Client: The target is a rhodanese-related sulfurtransferase from Campylobacterales.
Target sequence: MNAYPTKDLFREKRKLPIIDIRTEQEWIQTGILEKSHTITFFDEMGNYNIESFLAELHGIIGKGKDNEFMLICRTGSRTGQIANYLAQSGYKPINLAGGIHYVLAQKSYEIVPYKK
Starting nanobody, the first reference: QVQLVESGGGLVQAGGSLRLSCAASGSITIIYFMGWYRQAPGKQREVVATSDEDGDTYYADSVKGRFTISRDNDKNTVDLQMNNLKPEDTADYYCRALLPSPVRVFDEYWGQGTQVTVSS
Every structure and every binding outcome discussed here is computed; none is measured.

In trial 1, the binder takes three substitutions in CDR3: P to S at position 100, P to N at position 102 and R to L at position 104. P100 packs against target Q81, while P102 and R104 only graze the helix around Q81 and Y85. Which is predicted to bind more tightly, the variant or the reference?

Consultant: Neither; they are predicted to be equivalent, so the reference stays. S100 now only skims Q81, N102 just reaches Q88, and L104 sits much as R104 did. Binder F106 gains contact with I82. Probably little changes because these side chains hardly engage the target in either version.

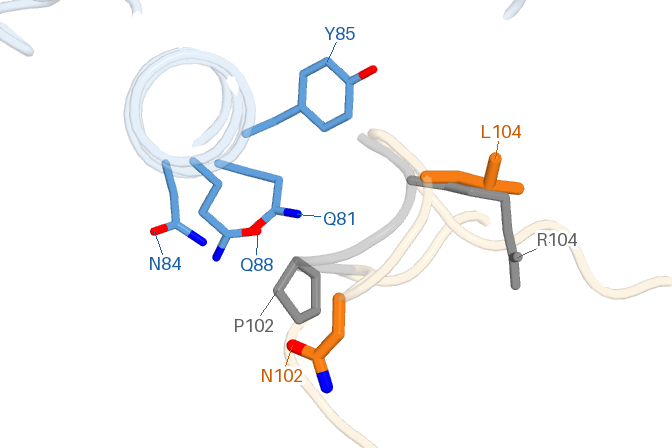
Binder substitutions R104L and P102N, with the old side chains in gray, the new ones in orange and target residues Q81, N84, Y85 and Q88 in blue. Each close-up shows one of several predicted models, with close polar atoms joined by dashes; the description keeps to bonds found in a majority of the models.

Client: Trial 2 combines D to W at position 56 in CDR2 with S to L at 101 and F to I at 106 in CDR3. D56 forms a salt bridge with target R74, though it also lies near the like-charged E26. S101 makes a backbone H-bond to Q81. F106 packs on F41, F42, Y48 and Q81, and its backbone bonds to Y48. Is the binder improved?

Consultant: It appears not; predicted binding worsens, and the reference stands. W56 lies against E26, Q29 and R74, and L101 has no steady contact. I106 keeps only F42 and Y48, while neighboring V105 loses Y48, I82 and its backbone bond to Q81. One likely factor is that isoleucine, smaller and not aromatic, fills the greasy pocket less well.

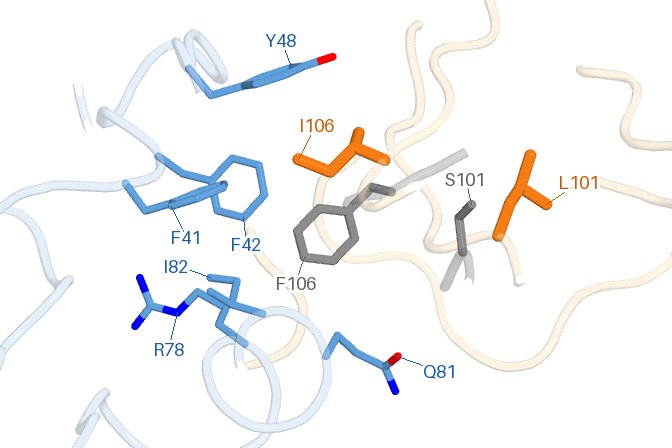
Binder substitutions F106I and S101L, shown with target residues F41, F42, Y48, R78, Q81 and I82.

Client: Trial 3 pairs S to G at position 101 with F to Y at position 106, both in CDR3. The old residues are the ones just described: S101 holds Q81 through its backbone, and F106 sits in the aromatic pocket. How should the variant rank?

Consultant: Below the reference, by prediction, so neither substitution is kept. G101 only brushes Q81. Y106 keeps all of F106's contacts and adds an H-bond to the backbone of R78. Elsewhere, though, binder F33 loses M45, and Y58 loses E44 and M45. Those losses may outweigh the new bond, but the pair can't be separated.

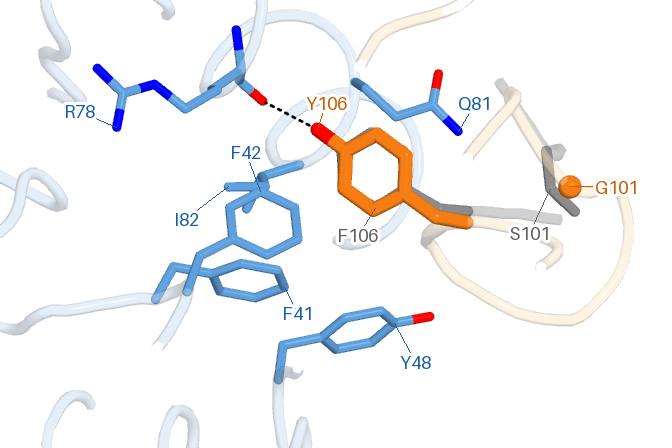
Binder substitutions F106Y and S101G, shown with target residues F41, F42, Y48, R78, Q81 and I82.

Client: Trial 4 makes Y to F at position 32 in CDR1 and P to F at position 102 in CDR3. Y32 packs on target S77 and Q81; P102 grazes Q81, Y85 and Q88. Which should bind more tightly?

Consultant: The variant, according to the prediction, and it becomes the reference with F32 and F102. F32 keeps S77 and Q81 and adds R78. F102 packs on N84 and Q88, and F106 gains I82. A plausible reason is the extra nonpolar, aromatic surface against the helix, though either substitution could be responsible.

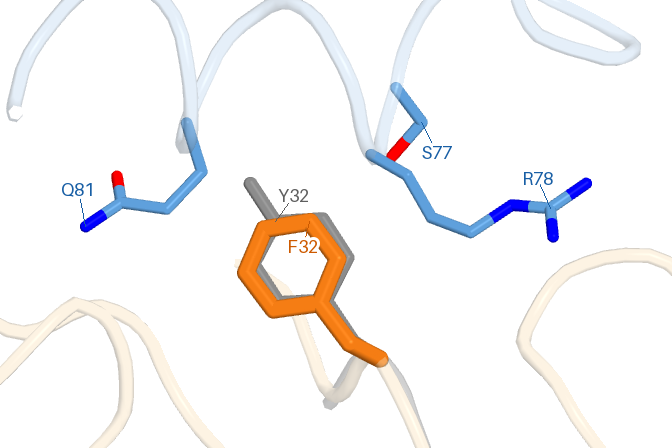
Binder substitution Y32F, shown with target residues S77, R78 and Q81.

Client: In trial 5, D to E at position 54 and D to W at position 56 change CDR2, and P to L at position 100 changes CDR3. D54 packs on R74 and T75, with a salt bridge to R74 and an H-bond to T75. D56 also has a salt bridge to R74. P100 skims Q81. Is this an improvement?

Consultant: It appears not; the variant is predicted to bind less well, and the reference is unchanged. E54 touches only T75, and W56 packs on E26, Q29 and R74. L100 does pack on Q81, but binder E53 loses S77. Losing both salt bridges to R74 probably costs more than the added bulk returns.

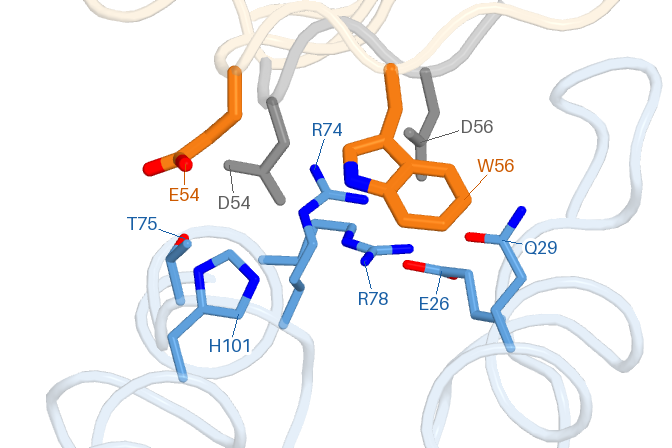
Binder substitutions D56W and D54E, shown with target residues E26, Q29, R74, T75, R78 and H101.

Client: Trial 6 has D to E at position 56 and Y to I at position 58, both in CDR2, and F to P at position 106 in CDR3. D56 pairs with R74, Y58 packs on E44, and F106 fills the pocket of F41, F42, Y48, Q81 and I82 with a backbone bond to Y48. Where does it rank?

Consultant: Far below the reference in the predictions, so nothing carries forward. The model can't place this variant reliably, which leaves no new contacts to compare. Proline at 106 is one suspect: it removes the aromatic ring and restricts the backbone. The other two substitutions can't be cleared.

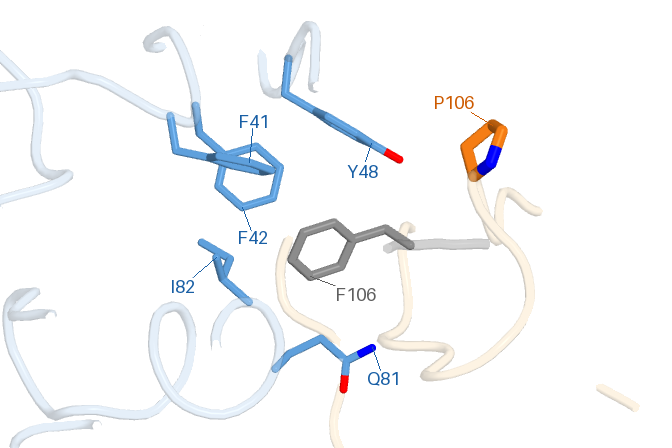
Binder substitution F106P, with the variant laid onto the earlier design's pose, beside target residues F41, F42, Y48, Q81 and I82.

Client: Trial 7 is T to S at position 50 in CDR2 with F to Y at position 106 in CDR3. T50 only grazes target E44, whereas F106 is buried among F41, F42, Y48, Q81 and I82. Which binds more tightly?

Consultant: The reference does, by prediction, and it stays. S50 has no steady contact. Y106 keeps F42, Y48, Q81 and the backbone bond, but loses F41 and I82; F32 also loses S77. Tyrosine's polar hydroxyl may suit this mostly greasy pocket poorly.

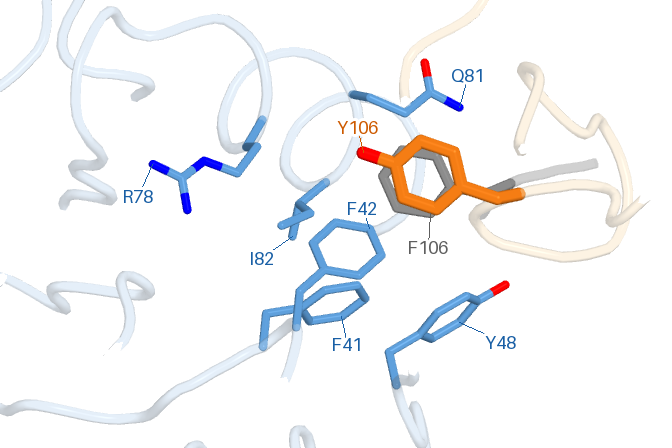
Binder substitution F106Y, shown with target residues F41, F42, Y48, R78, Q81 and I82.

Client: Trial 8 joins F to Y at position 33 in CDR1 and D to H at position 54 in CDR2. F33 packs on target M45 and G46. D54 packs on R74 and T75, with its salt bridge to R74 and H-bond to T75. Does this help?

Consultant: It appears so; tighter binding is predicted, and Y33 and H54 enter the reference. Y33 adds F42 to its contacts. H54 still packs on R74 and T75 but gives up the salt bridge and H-bond. Y37 also loses its H-bond to the backbone of M45. The wider reach of Y33 may compensate, though the contacts don't settle it.

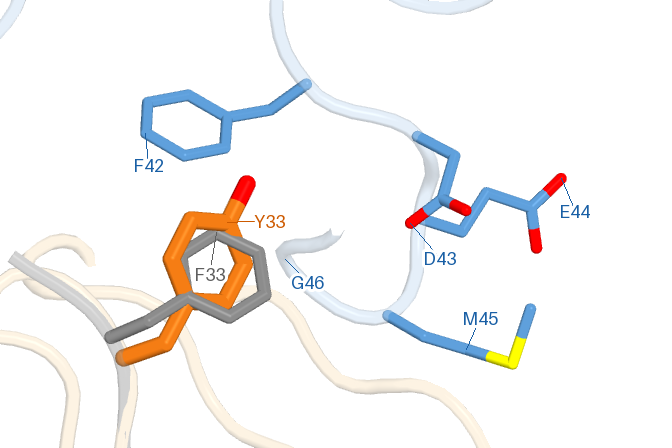
Binder substitution F33Y, shown with target residues F42, D43, E44, M45 and G46.

Client: Trial 9 puts H back to D at position 54 and changes F to Y at position 106. H54 packs on R74 and T75; F106 holds its usual pocket. How does the variant rank?

Consultant: Far below the reference, on the computed ranking, so H54 and F106 remain. D54 now contacts only T75, including an H-bond. Y106 gains a bond to the backbone of R78 but loses I82. Y33 loses M45, and T50 loses both M45 and its bond to the backbone of E44. The weaker hold on that loop is a likely contributor.

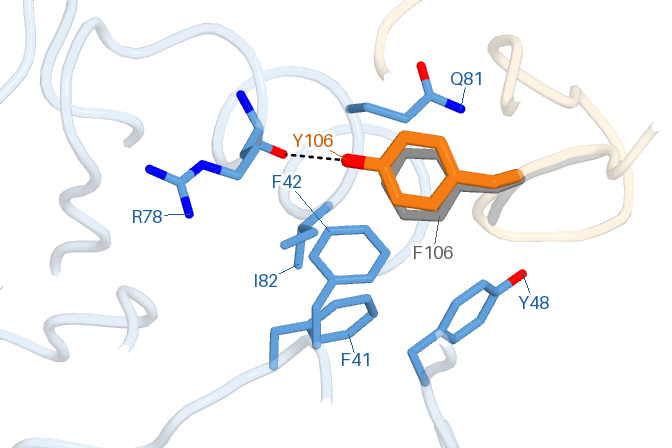
Binder substitution F106Y, shown with target residues F41, F42, Y48, R78, Q81 and I82.

Client: Trial 10 also has H to D at position 54, this time with T to S at position 29 in CDR1. T29 has no steady target contact, and H54 packs on R74 and T75. Which version comes out tighter?

Consultant: The reference, by prediction, and it is retained. S29 still touches nothing. D54 regains the salt bridge to R74 and the H-bond to T75, yet Y33 loses M45, and T50 again loses M45 and E44. Those losses may outweigh the charge pairing. Position 54 is the likelier cause, but it isn't tested alone.

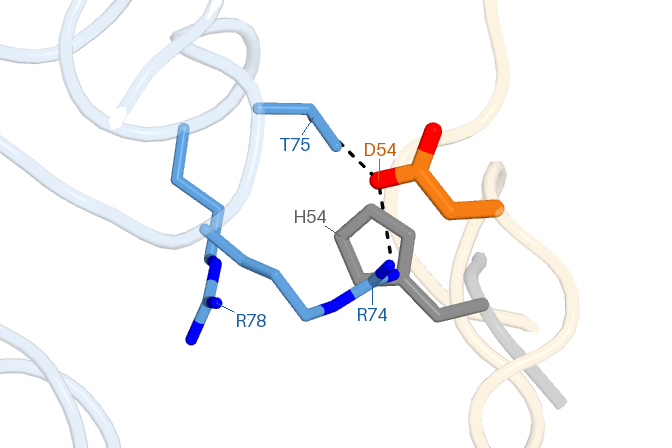
Binder substitution H54D, shown with target residues R74, T75 and R78.

Client: Trial 11 has F to L at position 32 in CDR1 and T to S at position 50 in CDR2. F32 packs on S77, R78 and Q81. T50 packs on M45 and H-bonds to the backbone of E44. Is the binder improved?

Consultant: It appears not; a large loss of binding is predicted, and the reference holds. L32 only skims S77. S50 keeps M45 but drops the E44 bond, and E53 loses a salt bridge with R78. H54 gains an H-bond to T75. Leucine's smaller, nonaromatic side chain probably covers the helix less well.

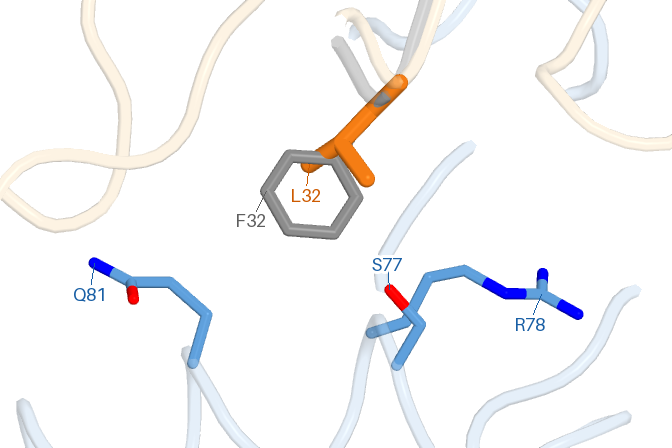
Binder substitution F32L, shown with target residues S77, R78 and Q81.

Client: Trial 12 repeats F to L at position 32 and adds H to D at position 54. The old residues cover S77, R78 and Q81 from CDR1, and R74 and T75 from CDR2. Where does it rank?

Consultant: Below the reference, by prediction; F32 and H54 stay. The whole binder shifts. L32 packs only on Q81, D54 has no steady contact, and Y33 loses F42, M45 and G46. New contacts from Y37, Q44 and D52 apparently don't make up for this. Losing the aromatic anchor at 32 may contribute to the shift.

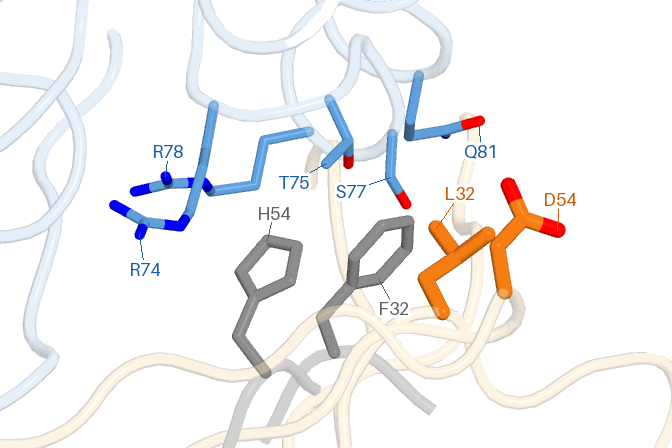
Binder substitutions F32L and H54D, shown with target residues R74, T75, S77, R78 and Q81.

Client: Trial 13 combines H to D at position 54 with F to P at position 102 in CDR3. H54 packs on R74 and T75, while F102 now only grazes Q88. Which is tighter?

Consultant: The reference is predicted to be, so both old residues remain. D54 recovers its salt bridge to R74 and H-bond to T75, and R96 gains an H-bond to N47. P102 still just grazes Q88. But Y33 loses M45, and T50 loses M45 and E44, which again may offset the gains near R74.

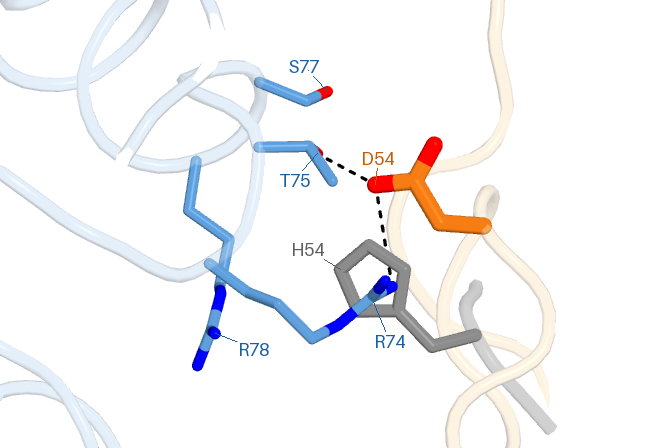
Binder substitution H54D, shown with target residues R74, T75, S77 and R78.

Client: Trial 14 makes F to L at position 32, D to S at position 56 and V to G at position 103. F32 packs on S77, R78 and Q81; D56 pairs with R74 while lying near E26; V103, in CDR3, grazes Y85. Does this help?

Consultant: It appears not; weaker binding is predicted, and the reference is kept. The binder shifts again. L32 holds only Q81, S56 merely grazes R74 and T75, and G103 still grazes Y85. Y33 swaps F42, M45 and G46 for R78. Uncharged serine can't replace the salt bridge, a likely part of the loss.

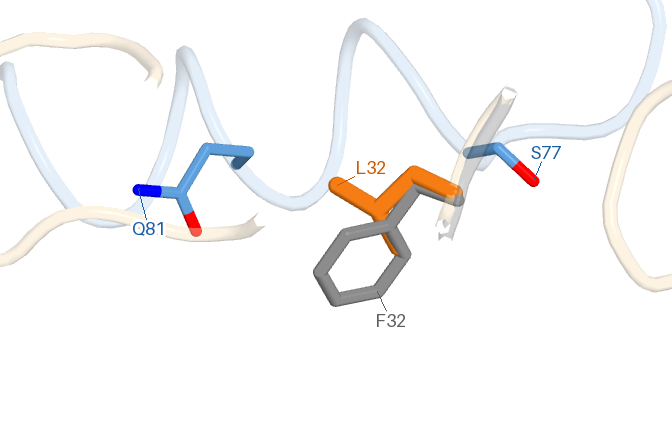
Binder substitution F32L, with the old binder laid onto the new pose, beside target residues S77 and Q81.

Client: Trial 15 is F to Y at position 32 with S to Q at position 101. F32 packs on S77, R78 and Q81, and S101 bonds to Q81 through its backbone. How should it rank?

Consultant: Below the reference, in the prediction, so F32 and S101 stay. Y32 loses Q81, while Q101 keeps the backbone bond. F102 gains Q88 and R104 a backbone bond to Y48, but V105 loses F41, Y48 and I50. That lost greasy contact is a probable cost, whichever substitution brings it about.

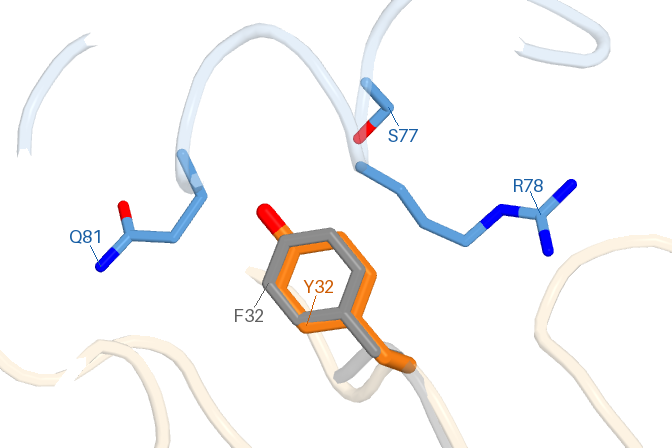
Binder substitution F32Y, shown with target residues S77, R78 and Q81.

Client: Trial 16 has D to N at position 56 and F to Y at position 106. D56 makes the salt bridge to R74 close to E26; F106 fills the pocket of F41, F42, Y48, Q81 and I82. Which binds more tightly?

Consultant: The reference, by a wide predicted margin, and it stands. N56 keeps an H-bond to R74 but, being uncharged, no salt bridge. Y106 loses I82, Y33 loses M45 and V105 loses I50. Y37 and R96 gain H-bonds to the 45–47 loop. The missing charge pair is a reasonable suspect, but not an isolated one.

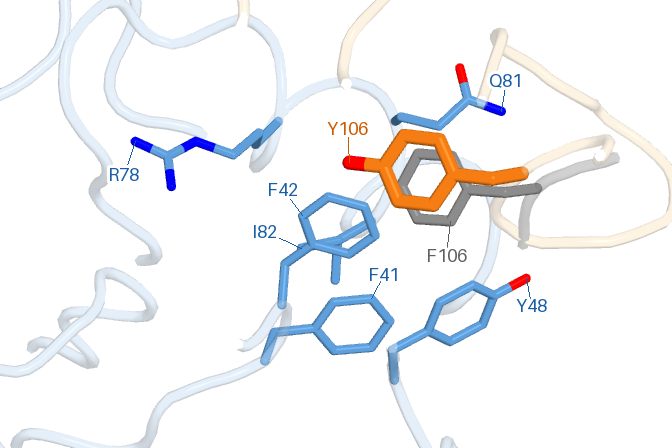
Binder substitution F106Y, shown with target residues F41, F42, Y48, R78, Q81 and I82.

Client: Trial 17 changes Y to W at position 33, T to S at position 50 and V to G at position 103. Y33 packs on F42, M45 and G46. T50 packs on M45 and bonds to the backbone of E44. V103 grazes Y85. Is this better?

Consultant: It appears so; tighter binding is predicted, and W33, S50 and G103 join the reference. W33 keeps its contacts, adds R78 and H-bonds to the backbone of E44. S50 bonds to the backbone of M45 instead, and G103 changes little. Tryptophan's larger aromatic surface is a likely contributor, though the credit can't be divided.

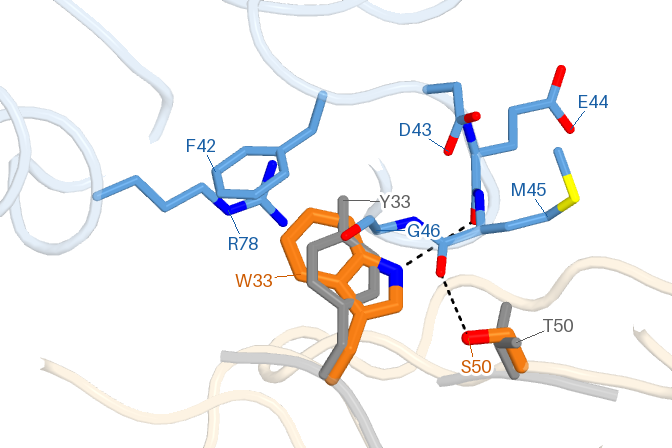
Binder substitutions Y33W and T50S, shown with target residues F42, D43, E44, M45, G46 and R78.

Client: Trial 18 makes W to L at position 33 and V to I at position 105. W33 has the contacts just listed. V105, in CDR3, packs on F41, Y48, I50, I82 and Y85 and has a backbone bond to Q81. Where does this one rank?

Consultant: Far below the reference, by prediction, so W33 and V105 stay. I105 keeps every contact V105 has. L33 only grazes G46, and D52 and E53 lose their salt bridges with R78. The visible losses point toward position 33, where leucine offers neither the aromatic surface nor the H-bond.

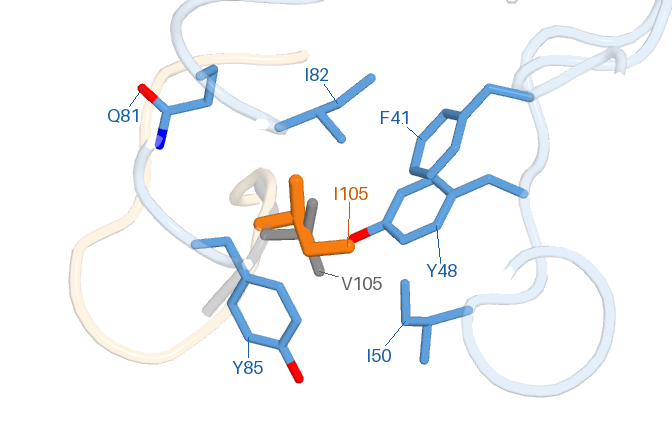
Binder substitution V105I, shown with target residues F41, Y48, I50, Q81, I82 and Y85.

Client: Which design finishes as the overall best, and what does this target want from a binder?

Consultant: The variant from trial 17 is the overall best, and its predicted binding is far stronger than the starting design's. It carries F32, W33, S50, H54, F102 and G103.
Final sequence: QVQLVESGGGLVQAGGSLRLSCAASGSITIIFWMGWYRQAPGKQREVVASSDEHGDTYYADSVKGRFTISRDNDKNTVDLQMNNLKPEDTADYYCRALLPSFGRVFDEYWGQGTQVTVSS

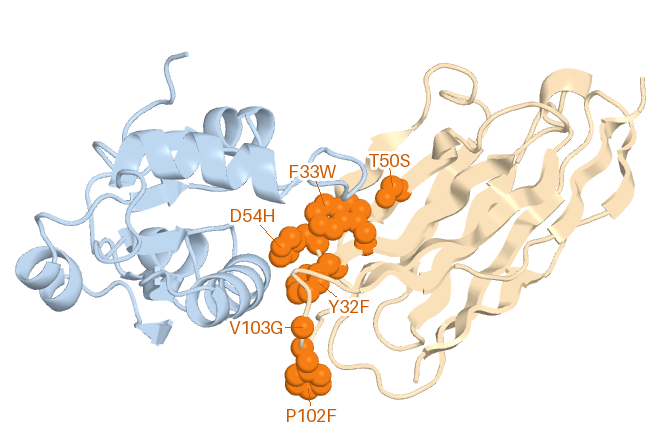
The whole final complex, with the target in pale blue, the binder in pale orange and the side chains that differ from the start as orange spheres.

The predictions favor these choices, most of them seen only in combination:

At position 32, use phenylalanine against S77, R78 and Q81. Leucine and tyrosine both appear in weaker variants.

At position 33, use a large aromatic over F42, M45 and G46. Tyrosine and then tryptophan arrive with gains; leucine accompanies a large loss.

At position 106, keep phenylalanine in the pocket of F41, F42, Y48, Q81 and I82. Tyrosine falls short in every pairing tried, and isoleucine and proline also appear in weaker designs. Beside it, V105 fills the same greasy region; isoleucine there keeps the contacts, but its own effect is unresolved.

At position 56, keep aspartate for R74. Every replacement tried comes with weaker predicted binding, even asparagine, which still H-bonds.

At position 54, histidine is favored over aspartate in this evolved background, although aspartate can make more polar bonds to R74 and T75. A salt bridge gained is no guarantee of a better design if contacts with E44 and M45 slip.

At position 101, keep serine, whose backbone holds Q81; no replacement tried improves the design. Positions 50 and 103 depend on context: serine and glycine there occur in both weaker and stronger variants.

Above all, avoid shrinking the aromatics, adding polarity to the F106 pocket or removing the negative charge that faces R74.